Mutating a helical minibinder against low molecular weight phosphotyrosine protein phosphatase

The starting design was an 85-residue minibinder that lay with its third and fourth helices against the target, low molecular weight phosphotyrosine protein phosphatase.

Target sequence: MAAGEVKSVLFVCLGNICRSPIAEAVFRKLVTDEKVENKWRIDSAATSTYEIGNPPDYRGQTCMKKHGITMNHIARQVTKDDFQTFDYILCMDESNLRDLKRKSNQVKDCKAKIELLGAYDPQKQLIIEDPYYGNEKDFETVYEQCVRCCKAFLEKPH

Starting binder sequence: GKEELIEELKELAREMIKYIEKEDKKKMKKVAKKAEKVIEELIELGVPRRKMLRFQYVADHVRKGKKPNYEEVKEDIEDFLEVIN

Folding the sequences together gives this model.
Amino acid sequence: MAAGEVKSVLFVCLGNICRSPIAEAVFRKLVTDEKVENKWRIDSAATSTYEIGNPPDYRGQTCMKKHGITMNHIARQVTKDDFQTFDYILCMDESNLRDLKRKSNQVKDCKAKIELLGAYDPQKQLIIEDPYYGNEKDFETVYEQCVRCCKAFLEKPH
Amino acid sequence: GKEELIEELKELAREMIKYIEKEDKKKMKKVAKKAEKVIEELIELGVPRRKMLRFQYVADHVRKGKKPNYEEVKEDIEDFLEVIN
């Protein structure tokens, strides 16, 4: 096996407490289960500053615990360095995508491919909706979408 | 009806940008309170929350007395104005 090529993915949503931490944790579990965790740099971030410093929403933590997945993350905002160092930035909805494209236009030498995570969904659920004002079922839907999308994404890169 | 409430919400969003720019906390909170009410009515009339979420989030933070980042709020409201159509 050739040493060396580490790919990198950053999952992004508005606040980095509801959706992108779930996507990050799901992807980390998938690569660990496939024994390729050493081939991936994985993180998540927010487009906004609203929730910086906060852990994931407790409803998301409860959802992920039910599925046997731990989340250890503290919300942070995307940085200029993120656009220059990540291979992929995968976001949750069209508003995230617009935010990211606006931010990336202010960055010299943007490396990242900025895409909707939902573009990978075999079930064609393009948008992973923000569950902030929703309930436990909405978090379960986010989880299910993230599993499908992350699995499909992992099958493609490399 | 629904169309009139959507236009009212759009106007409240434009007012929010104005009052945040002027740092008029009293009027910001007044606009936020009105916006919450209109959003709830629109949800009952079948407008998806996702179309109003960015403005709802701004309004919630304003009502809680948080100091908004003007450029960030402006971007959130402009996104809302694009999405609600």

Helix 3 ran along the target loops carrying Leu14, Tyr50, Glu51 and the stretch from Glu129 to Tyr133. Helix 4 reached from the target's Ser48, Thr49 and Tyr50 to a polar helical patch made of Ser95, Arg98, Asp99 and Arg102. Nothing was measured at the bench: all the structures and changes in binding described here are a model's predictions.

Each design was built on the best one so far, the current lead, and compared with it. Mutated residues always belong to the binder.

1. The first mutation was Arg49→Glu, at a helix 3 residue that rested against the target's Tyr133. Predicted affinity fell, and the starting design remained the lead. The glutamate only grazed Tyr133, and the binder's Asp60 also lost its hydrogen bond and packing with that tyrosine. Arginine's longer side chain probably covered the ring better, and an acid may have been unwelcome near the target's Glu129 and Asp130.

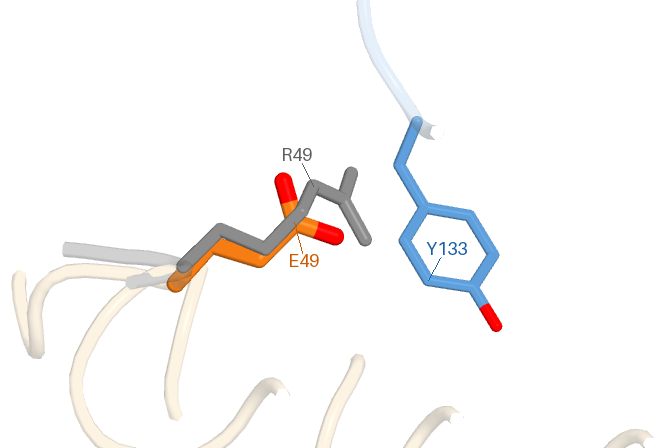
Arg49→Glu beside the target's Tyr133, with the old side chain in gray, the new one in orange and target residues in blue. Dashes in these pictures mark polar contacts in a single prediction; the text counts only contacts that most of the models share.

2. Tyr57→Asn was paired with Glu82→Met. Tyr57, on helix 3, sat among the target's Leu14, Tyr50, Tyr132 and Tyr133 and hydrogen-bonded to Glu51, while Glu82, on helix 4, formed a salt bridge with Arg98. The prediction was essentially unchanged, and the lead stayed as it was. Asn57 touched only Tyr50, and Met82 lay against Arg98. The contacts do not explain why losing so much cost so little, although the methionine may have offset it.

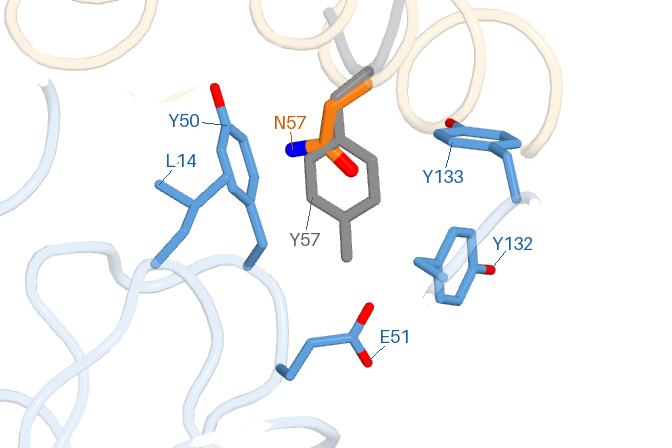
Tyr57→Asn among the target's Leu14, Tyr50, Glu51, Tyr132 and Tyr133.

3. Next came Glu75→Lys and Asp79→Glu, both on helix 4. Glu75 was salt-bridged to the target's Arg102, and Asp79 touched and hydrogen-bonded to Ser95 and paired with Arg98, close to the like-charged Asp99. This design came out behind in the prediction and was dropped. Glu79 kept the hydrogen bond and salt bridge, but Lys75 put a positive charge beside Arg102. That repulsion was a plausible cause, though the two mutations were not separated.

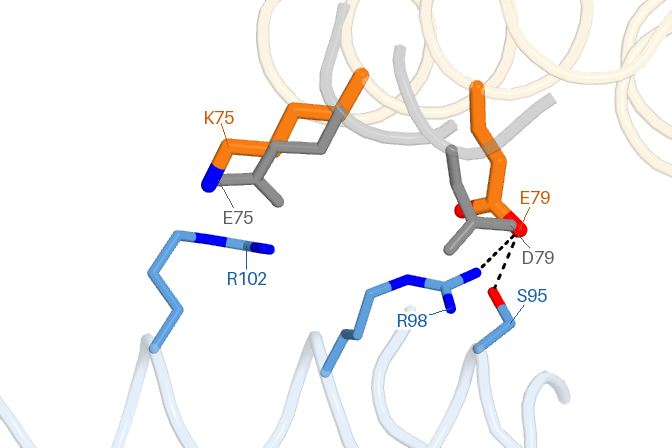
Asp79→Glu and Glu75→Lys facing the target's Ser95, Arg98 and Arg102.

4. Val73→Tyr changed a helix 4 residue that only just reached the target's Tyr50. Predicted affinity rose, and the design became the current lead. The new tyrosine made firm contact with Tyr50, so the larger aromatic side chain probably filled space that valine had left open. The gain came even though the binder's Asp76 now lay close to the target's Asp99.

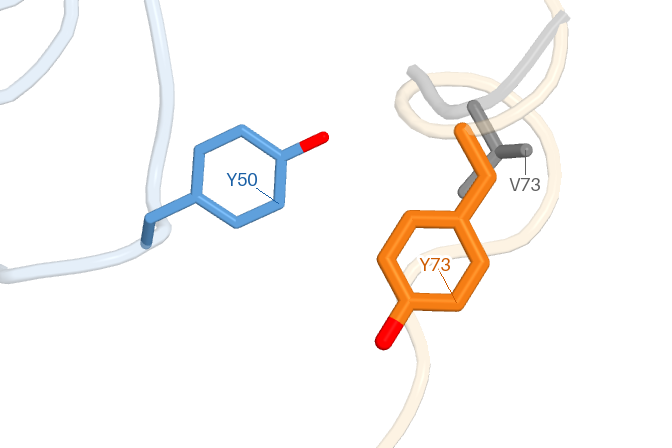
Val73→Tyr next to the target's Tyr50.

5. This design combined Asp60→Glu with Glu75→Gln. Asp60, on helix 3, touched and hydrogen-bonded to the target's Tyr133, and Glu75 held its salt bridge with Arg102. The pair came out ahead in the prediction, and both mutations were carried forward. Glu60, one methylene longer, lay against both Tyr132 and Tyr133 and hydrogen-bonded to each. Gln75 stayed against Arg102 without the charge pairing, and the binder's Asp79 was no longer near Asp99. The extra reach at position 60 was an attractive explanation, but neither mutation was tested alone.

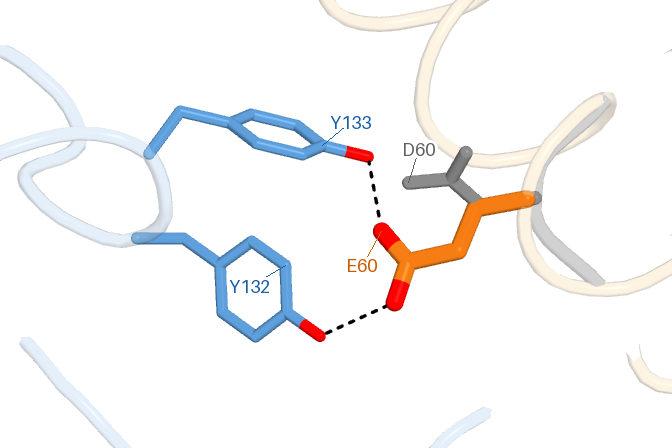
Asp60→Glu with the target's Tyr132 and Tyr133.

6. Arg54→Gln, Gln56→Glu, Glu60→Met and Gln75→Asp went in together. Arg54, on helix 3, touched the target's Leu14 and Ser95 and formed a salt bridge with Asp99. Gln56 and Glu60 both leaned on Tyr133, Glu60 also held Tyr132, and Gln75 met Arg102. Predicted affinity fell sharply, so none was kept. Gln54 retained only Ser95, the hydrogen bonds at positions 56 and 60 disappeared, and Asp75 hardly reached Arg102. The binder's Tyr57 and Asp79 lost hydrogen bonds too. The damage was probably cumulative.

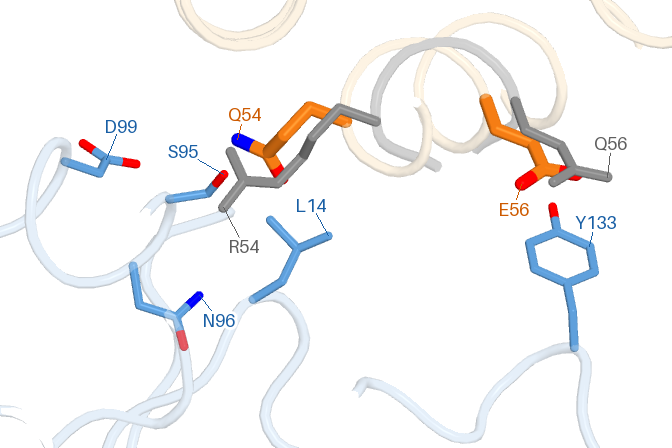
Arg54→Gln and Gln56→Glu with the target's Leu14, Ser95, Asn96, Asp99 and Tyr133.

7. The mutations here were Leu53→Glu, His61→Tyr, Glu72→Arg and Asp79→Trp. On helix 3, Leu53 lay against the target's Asp130 and Tyr133, and His61 against Tyr50. On helix 4, Glu72 spanned Ser48 to Tyr50 and hydrogen-bonded to both the backbone and side chain of Thr49, while Asp79 held Ser95 and Arg98. The design came out far behind in the prediction and was discarded. The binder could not be placed reliably, so there were no new contacts to read. An acid beside Asp130, a reversed charge at Thr49 and a bulky ring in the polar patch were all possible causes.

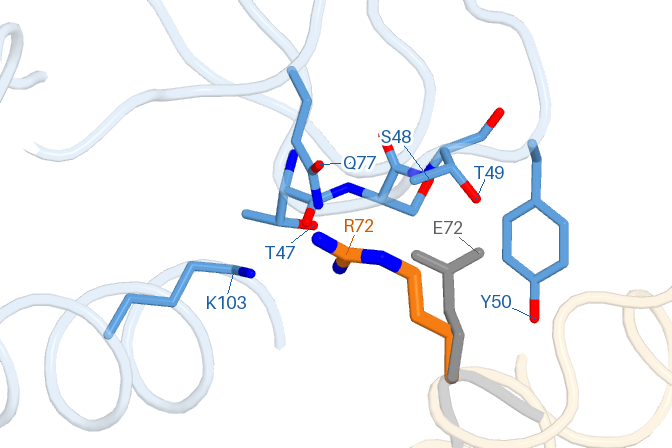
Glu72→Arg, laid onto the earlier design's pose, with the target's Thr47, Ser48, Thr49, Tyr50, Gln77 and Lys103.

8. Arg14→Lys changed a helix 1 residue with no lasting target contact, and Asn69→Asp a loop residue that brushed the target's Thr49. The lead held, because predicted affinity fell. Lys14 made no steady contact either. Asp69 gained a hydrogen bond to Thr49, but the binder's Glu72 lost its packing and both hydrogen bonds there. The two acids may have competed for one threonine, trading a well-anchored contact for a lesser one.

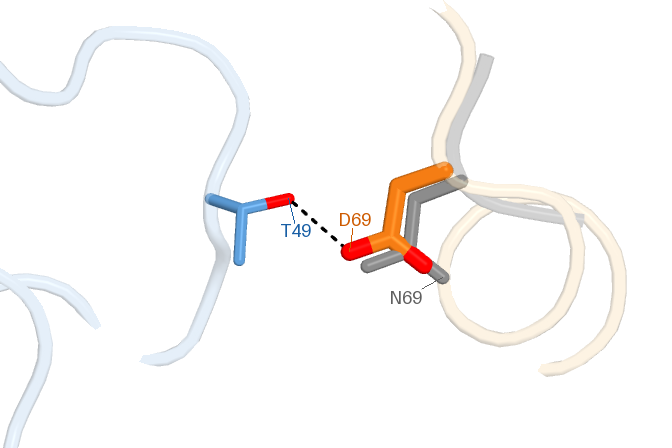
Asn69→Asp beside the target's Thr49.

9. Gln56→Met was tried with Asp79→Glu. Gln56 rested on the target's Tyr133 with a backbone hydrogen bond, and Asp79 engaged Ser95 and Arg98. In the prediction this design finished behind the lead, and it was set aside. Both new residues preserved the old interactions, and Glu79 added packing against Ser95. The losses lay elsewhere, as the binder's Arg49 came off Tyr133 and Glu60 no longer lay against Tyr132. A small shift of helix 3 may have been responsible.

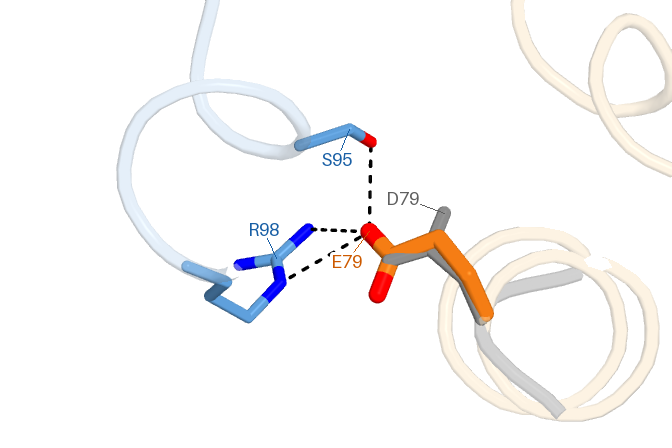
Asp79→Glu with the target's Ser95 and Arg98.

10. This design carried Glu60→Asp, Asn69→Asp, Gln75→Asp and Asp79→Tyr. The old residues met, in order, the target's Tyr132 and Tyr133, the edge of Thr49, Arg102, and Ser95 and Arg98. Predicted affinity fell, leaving the lead unchanged. Asp60 scarcely reached the two tyrosines, consistent with a need for glutamate's length, and Asp69 stayed marginal. Asp75 formed salt bridges with Arg98 and Arg102 but sat near Asp99, while Tyr79 replaced polar bonds with simple packing. The binder's Arg54 also ended up near Arg98. The new salt bridges apparently could not make up for the rest.

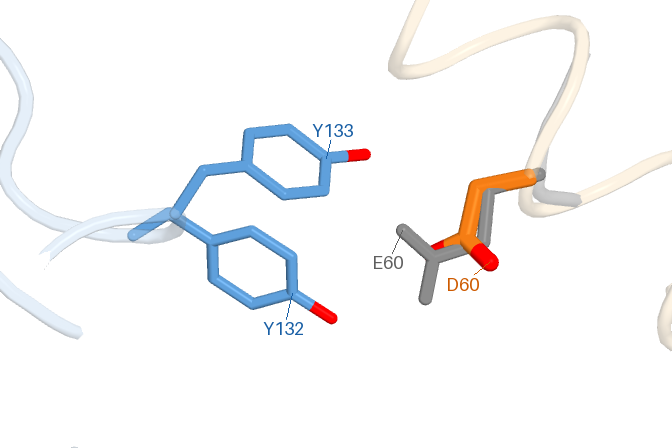
Glu60→Asp opposite the target's Tyr132 and Tyr133.

11. Tyr57→Ala was made alone, at the residue touching the target's Leu14, Tyr50, Glu51, Tyr132 and Tyr133. The fall in predicted affinity was large, and the tyrosine stayed. Alanine reached only Tyr50, while the binder's Leu53 lost Tyr133 and Asp76 lost its packing against Tyr50. Removing the ring probably hollowed out the middle of the interface. Asparagine had shed the same direct contacts in design 2 with no net cost, however, so its extra bulk, the accompanying Met82 or the different lead must have mattered.

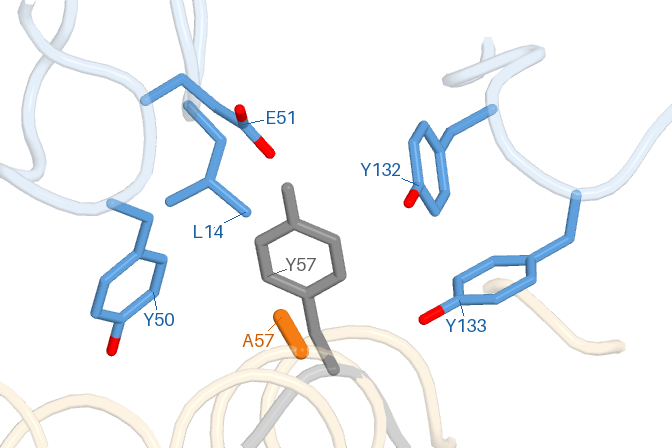
Tyr57→Ala among the target's Leu14, Tyr50, Glu51, Tyr132 and Tyr133.

12. Arg54→Phe came with Glu60→Ser. Arg54 touched the target's Leu14 and Ser95 and paired with Asp99, and Glu60 bridged Tyr132 and Tyr133. The design came out far behind in the prediction and was not pursued. No dependable binding position emerged. Phenylalanine cannot form a salt bridge, and serine was presumably too short to span the tyrosines, so helix 3 may have lost two anchors at once.

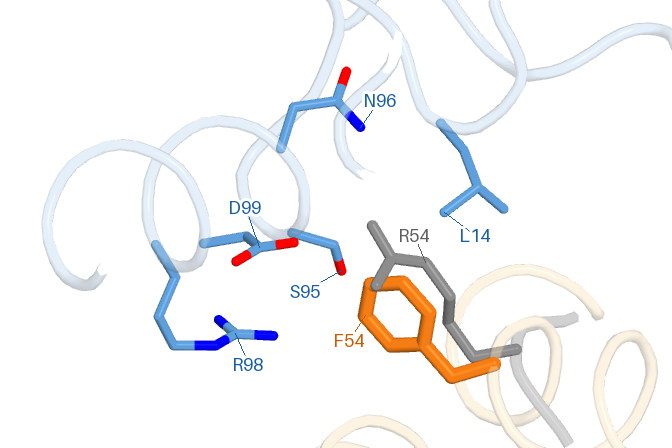
Arg54→Phe with the target's Leu14, Ser95, Asn96, Arg98 and Asp99.

13. Arg49→Tyr, Arg54→Leu, Glu72→Gln and Asp76→Glu were combined. Arg49 lay on the target's Tyr133, Arg54 paired with Asp99, Glu72 gripped Thr49, and Asp76, on helix 4, touched and hydrogen-bonded to Tyr50. Predicted affinity dropped steeply, and the lead stood. The model could not settle on a complex, so no single mutation could be blamed. Like designs 6 and 12, though, this one removed the positive charge facing Asp99.

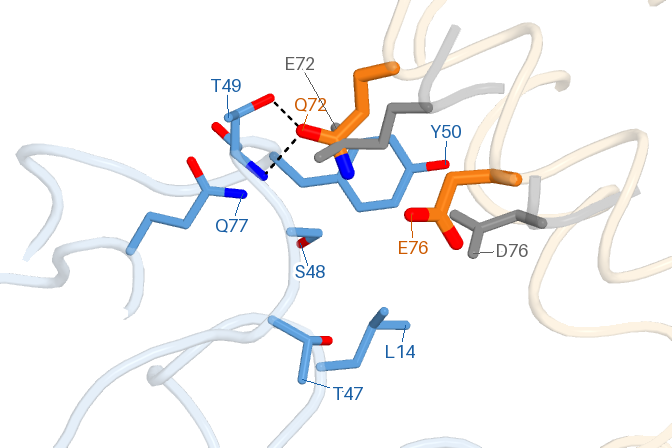
Glu72→Gln and Asp76→Glu with the target's Leu14, Thr47, Ser48, Thr49, Tyr50 and Gln77.

14. Gln75→Asp and Asp76→His altered neighbors on helix 4. Gln75 lay against the target's Arg102, and Asp76 bonded to Tyr50 while sitting near the like-charged Asp99. This pair came out behind in the prediction and was not adopted. His76 kept the Tyr50 interactions without the repulsion, but Asp75 had no steady partner. The binder's Gln56 lost its backbone bond to Tyr133, Tyr57 exchanged Glu51 for Asp130, and Arg54 left Leu14 and bonded to the backbone of Ser95. Losing the Arg102 contact and disturbing helix 3 may have outweighed any relief.

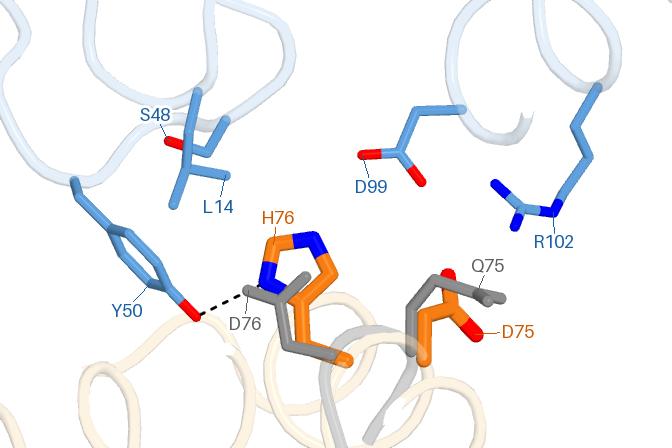
Asp76→His and Gln75→Asp with the target's Leu14, Ser48, Tyr50, Asp99 and Arg102.

15. Glu44→Lys, Arg50→Ser, Leu53→Phe and Asp76→His were introduced together. Glu44, on helix 2, had no regular target contact, and Arg50, on helix 3, by now only skimmed the target's Glu129. Leu53 touched Asp130 and Tyr133, and Asp76 held Tyr50 near Asp99. Predicted affinity rose, and all four passed into the new lead. Lys44 and Ser50 added no real contact, but Phe53 extended to Leu14 and Tyr132 while keeping Asp130 and Tyr133. His76 again held Tyr50 without the like charge. The binder's Arg54 left Leu14, and Asp79 switched from Ser95 and Arg98 to Arg102, near Asp99. Fuller aromatic packing was a likely contributor, although no design isolated it.

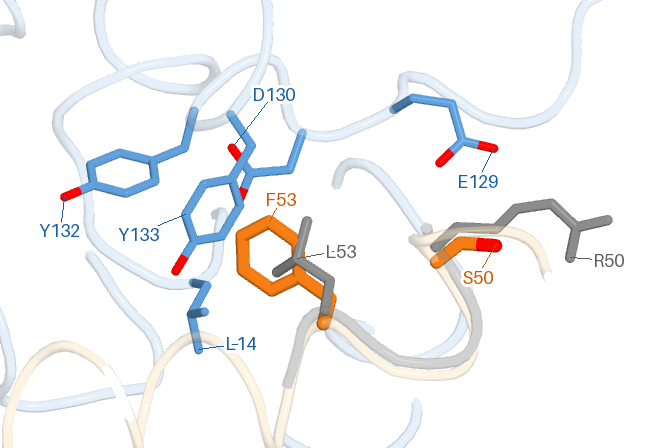
Leu53→Phe and Arg50→Ser with the target's Leu14, Glu129, Asp130, Tyr132 and Tyr133.

16. Asp79→Val replaced an acid that formed a salt bridge with the target's Arg102 and lay close to Asp99. The design fell far behind in the prediction, so the aspartate was retained. Valine made only glancing contact with Ser95 and Arg98. The salt bridge was probably worth much more than the nearby repulsion cost, and a small hydrophobic side chain offered this charged patch little in return.

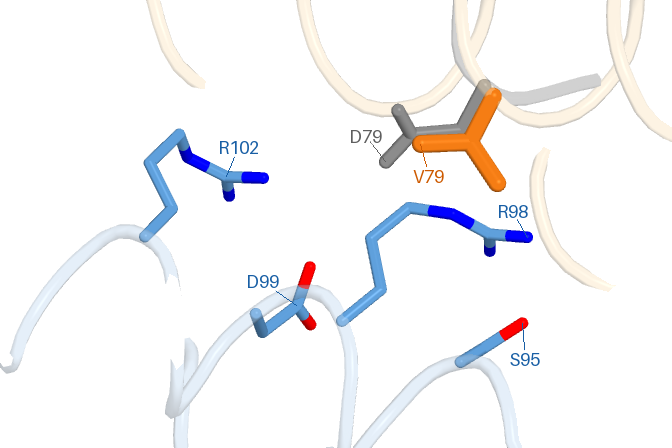
Asp79→Val facing the target's Ser95, Arg98, Asp99 and Arg102.

The best design overall was design 15, which came out far ahead of the start in predicted affinity and had a confidently modelled interface. It carried Glu44→Lys, Arg50→Ser, Leu53→Phe, Asp60→Glu, Val73→Tyr, Glu75→Gln and Asp76→His.

Final binder sequence: GKEELIEELKELAREMIKYIEKEDKKKMKKVAKKAEKVIEELIKLGVPRSKMFRFQYVAEHVRKGKKPNYEEYKQHIEDFLEVIN

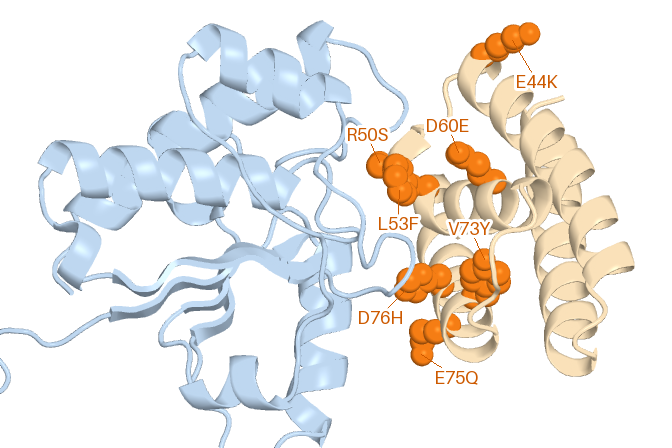
The whole final complex, with the target in pale blue, the binder in pale orange and the side chains that differ from the start as orange spheres.

Taken together, the predictions favored aromatic side chains against the target's tyrosine-rich loops. The binder's Phe53 and Tyr57 covered Leu14, Tyr132 and Tyr133, while Tyr57, His61, Tyr73 and His76 surrounded Tyr50. Single mutations supported tyrosine at 57 and 73, whereas Phe53 and His76 succeeded only as part of a group. Long polar side chains completed the site, with Arg49 and Gln56 on Tyr133, Glu60 reaching both Tyr132 and Tyr133, and Glu72 bonded to Thr49.

At the target's charged helix, the predictions favored Arg54 opposite Asp99, an aspartate at 79 within reach of Arg98 or Arg102, and a neutral glutamine at 75. They disfavored an acid at 49, alanine at 57 and valine at 79. On the weaker evidence of combined mutations, they also argued against replacing Arg54 or Glu72, shortening Glu60, placing lysine or aspartate at 75, and adding an acid at 69.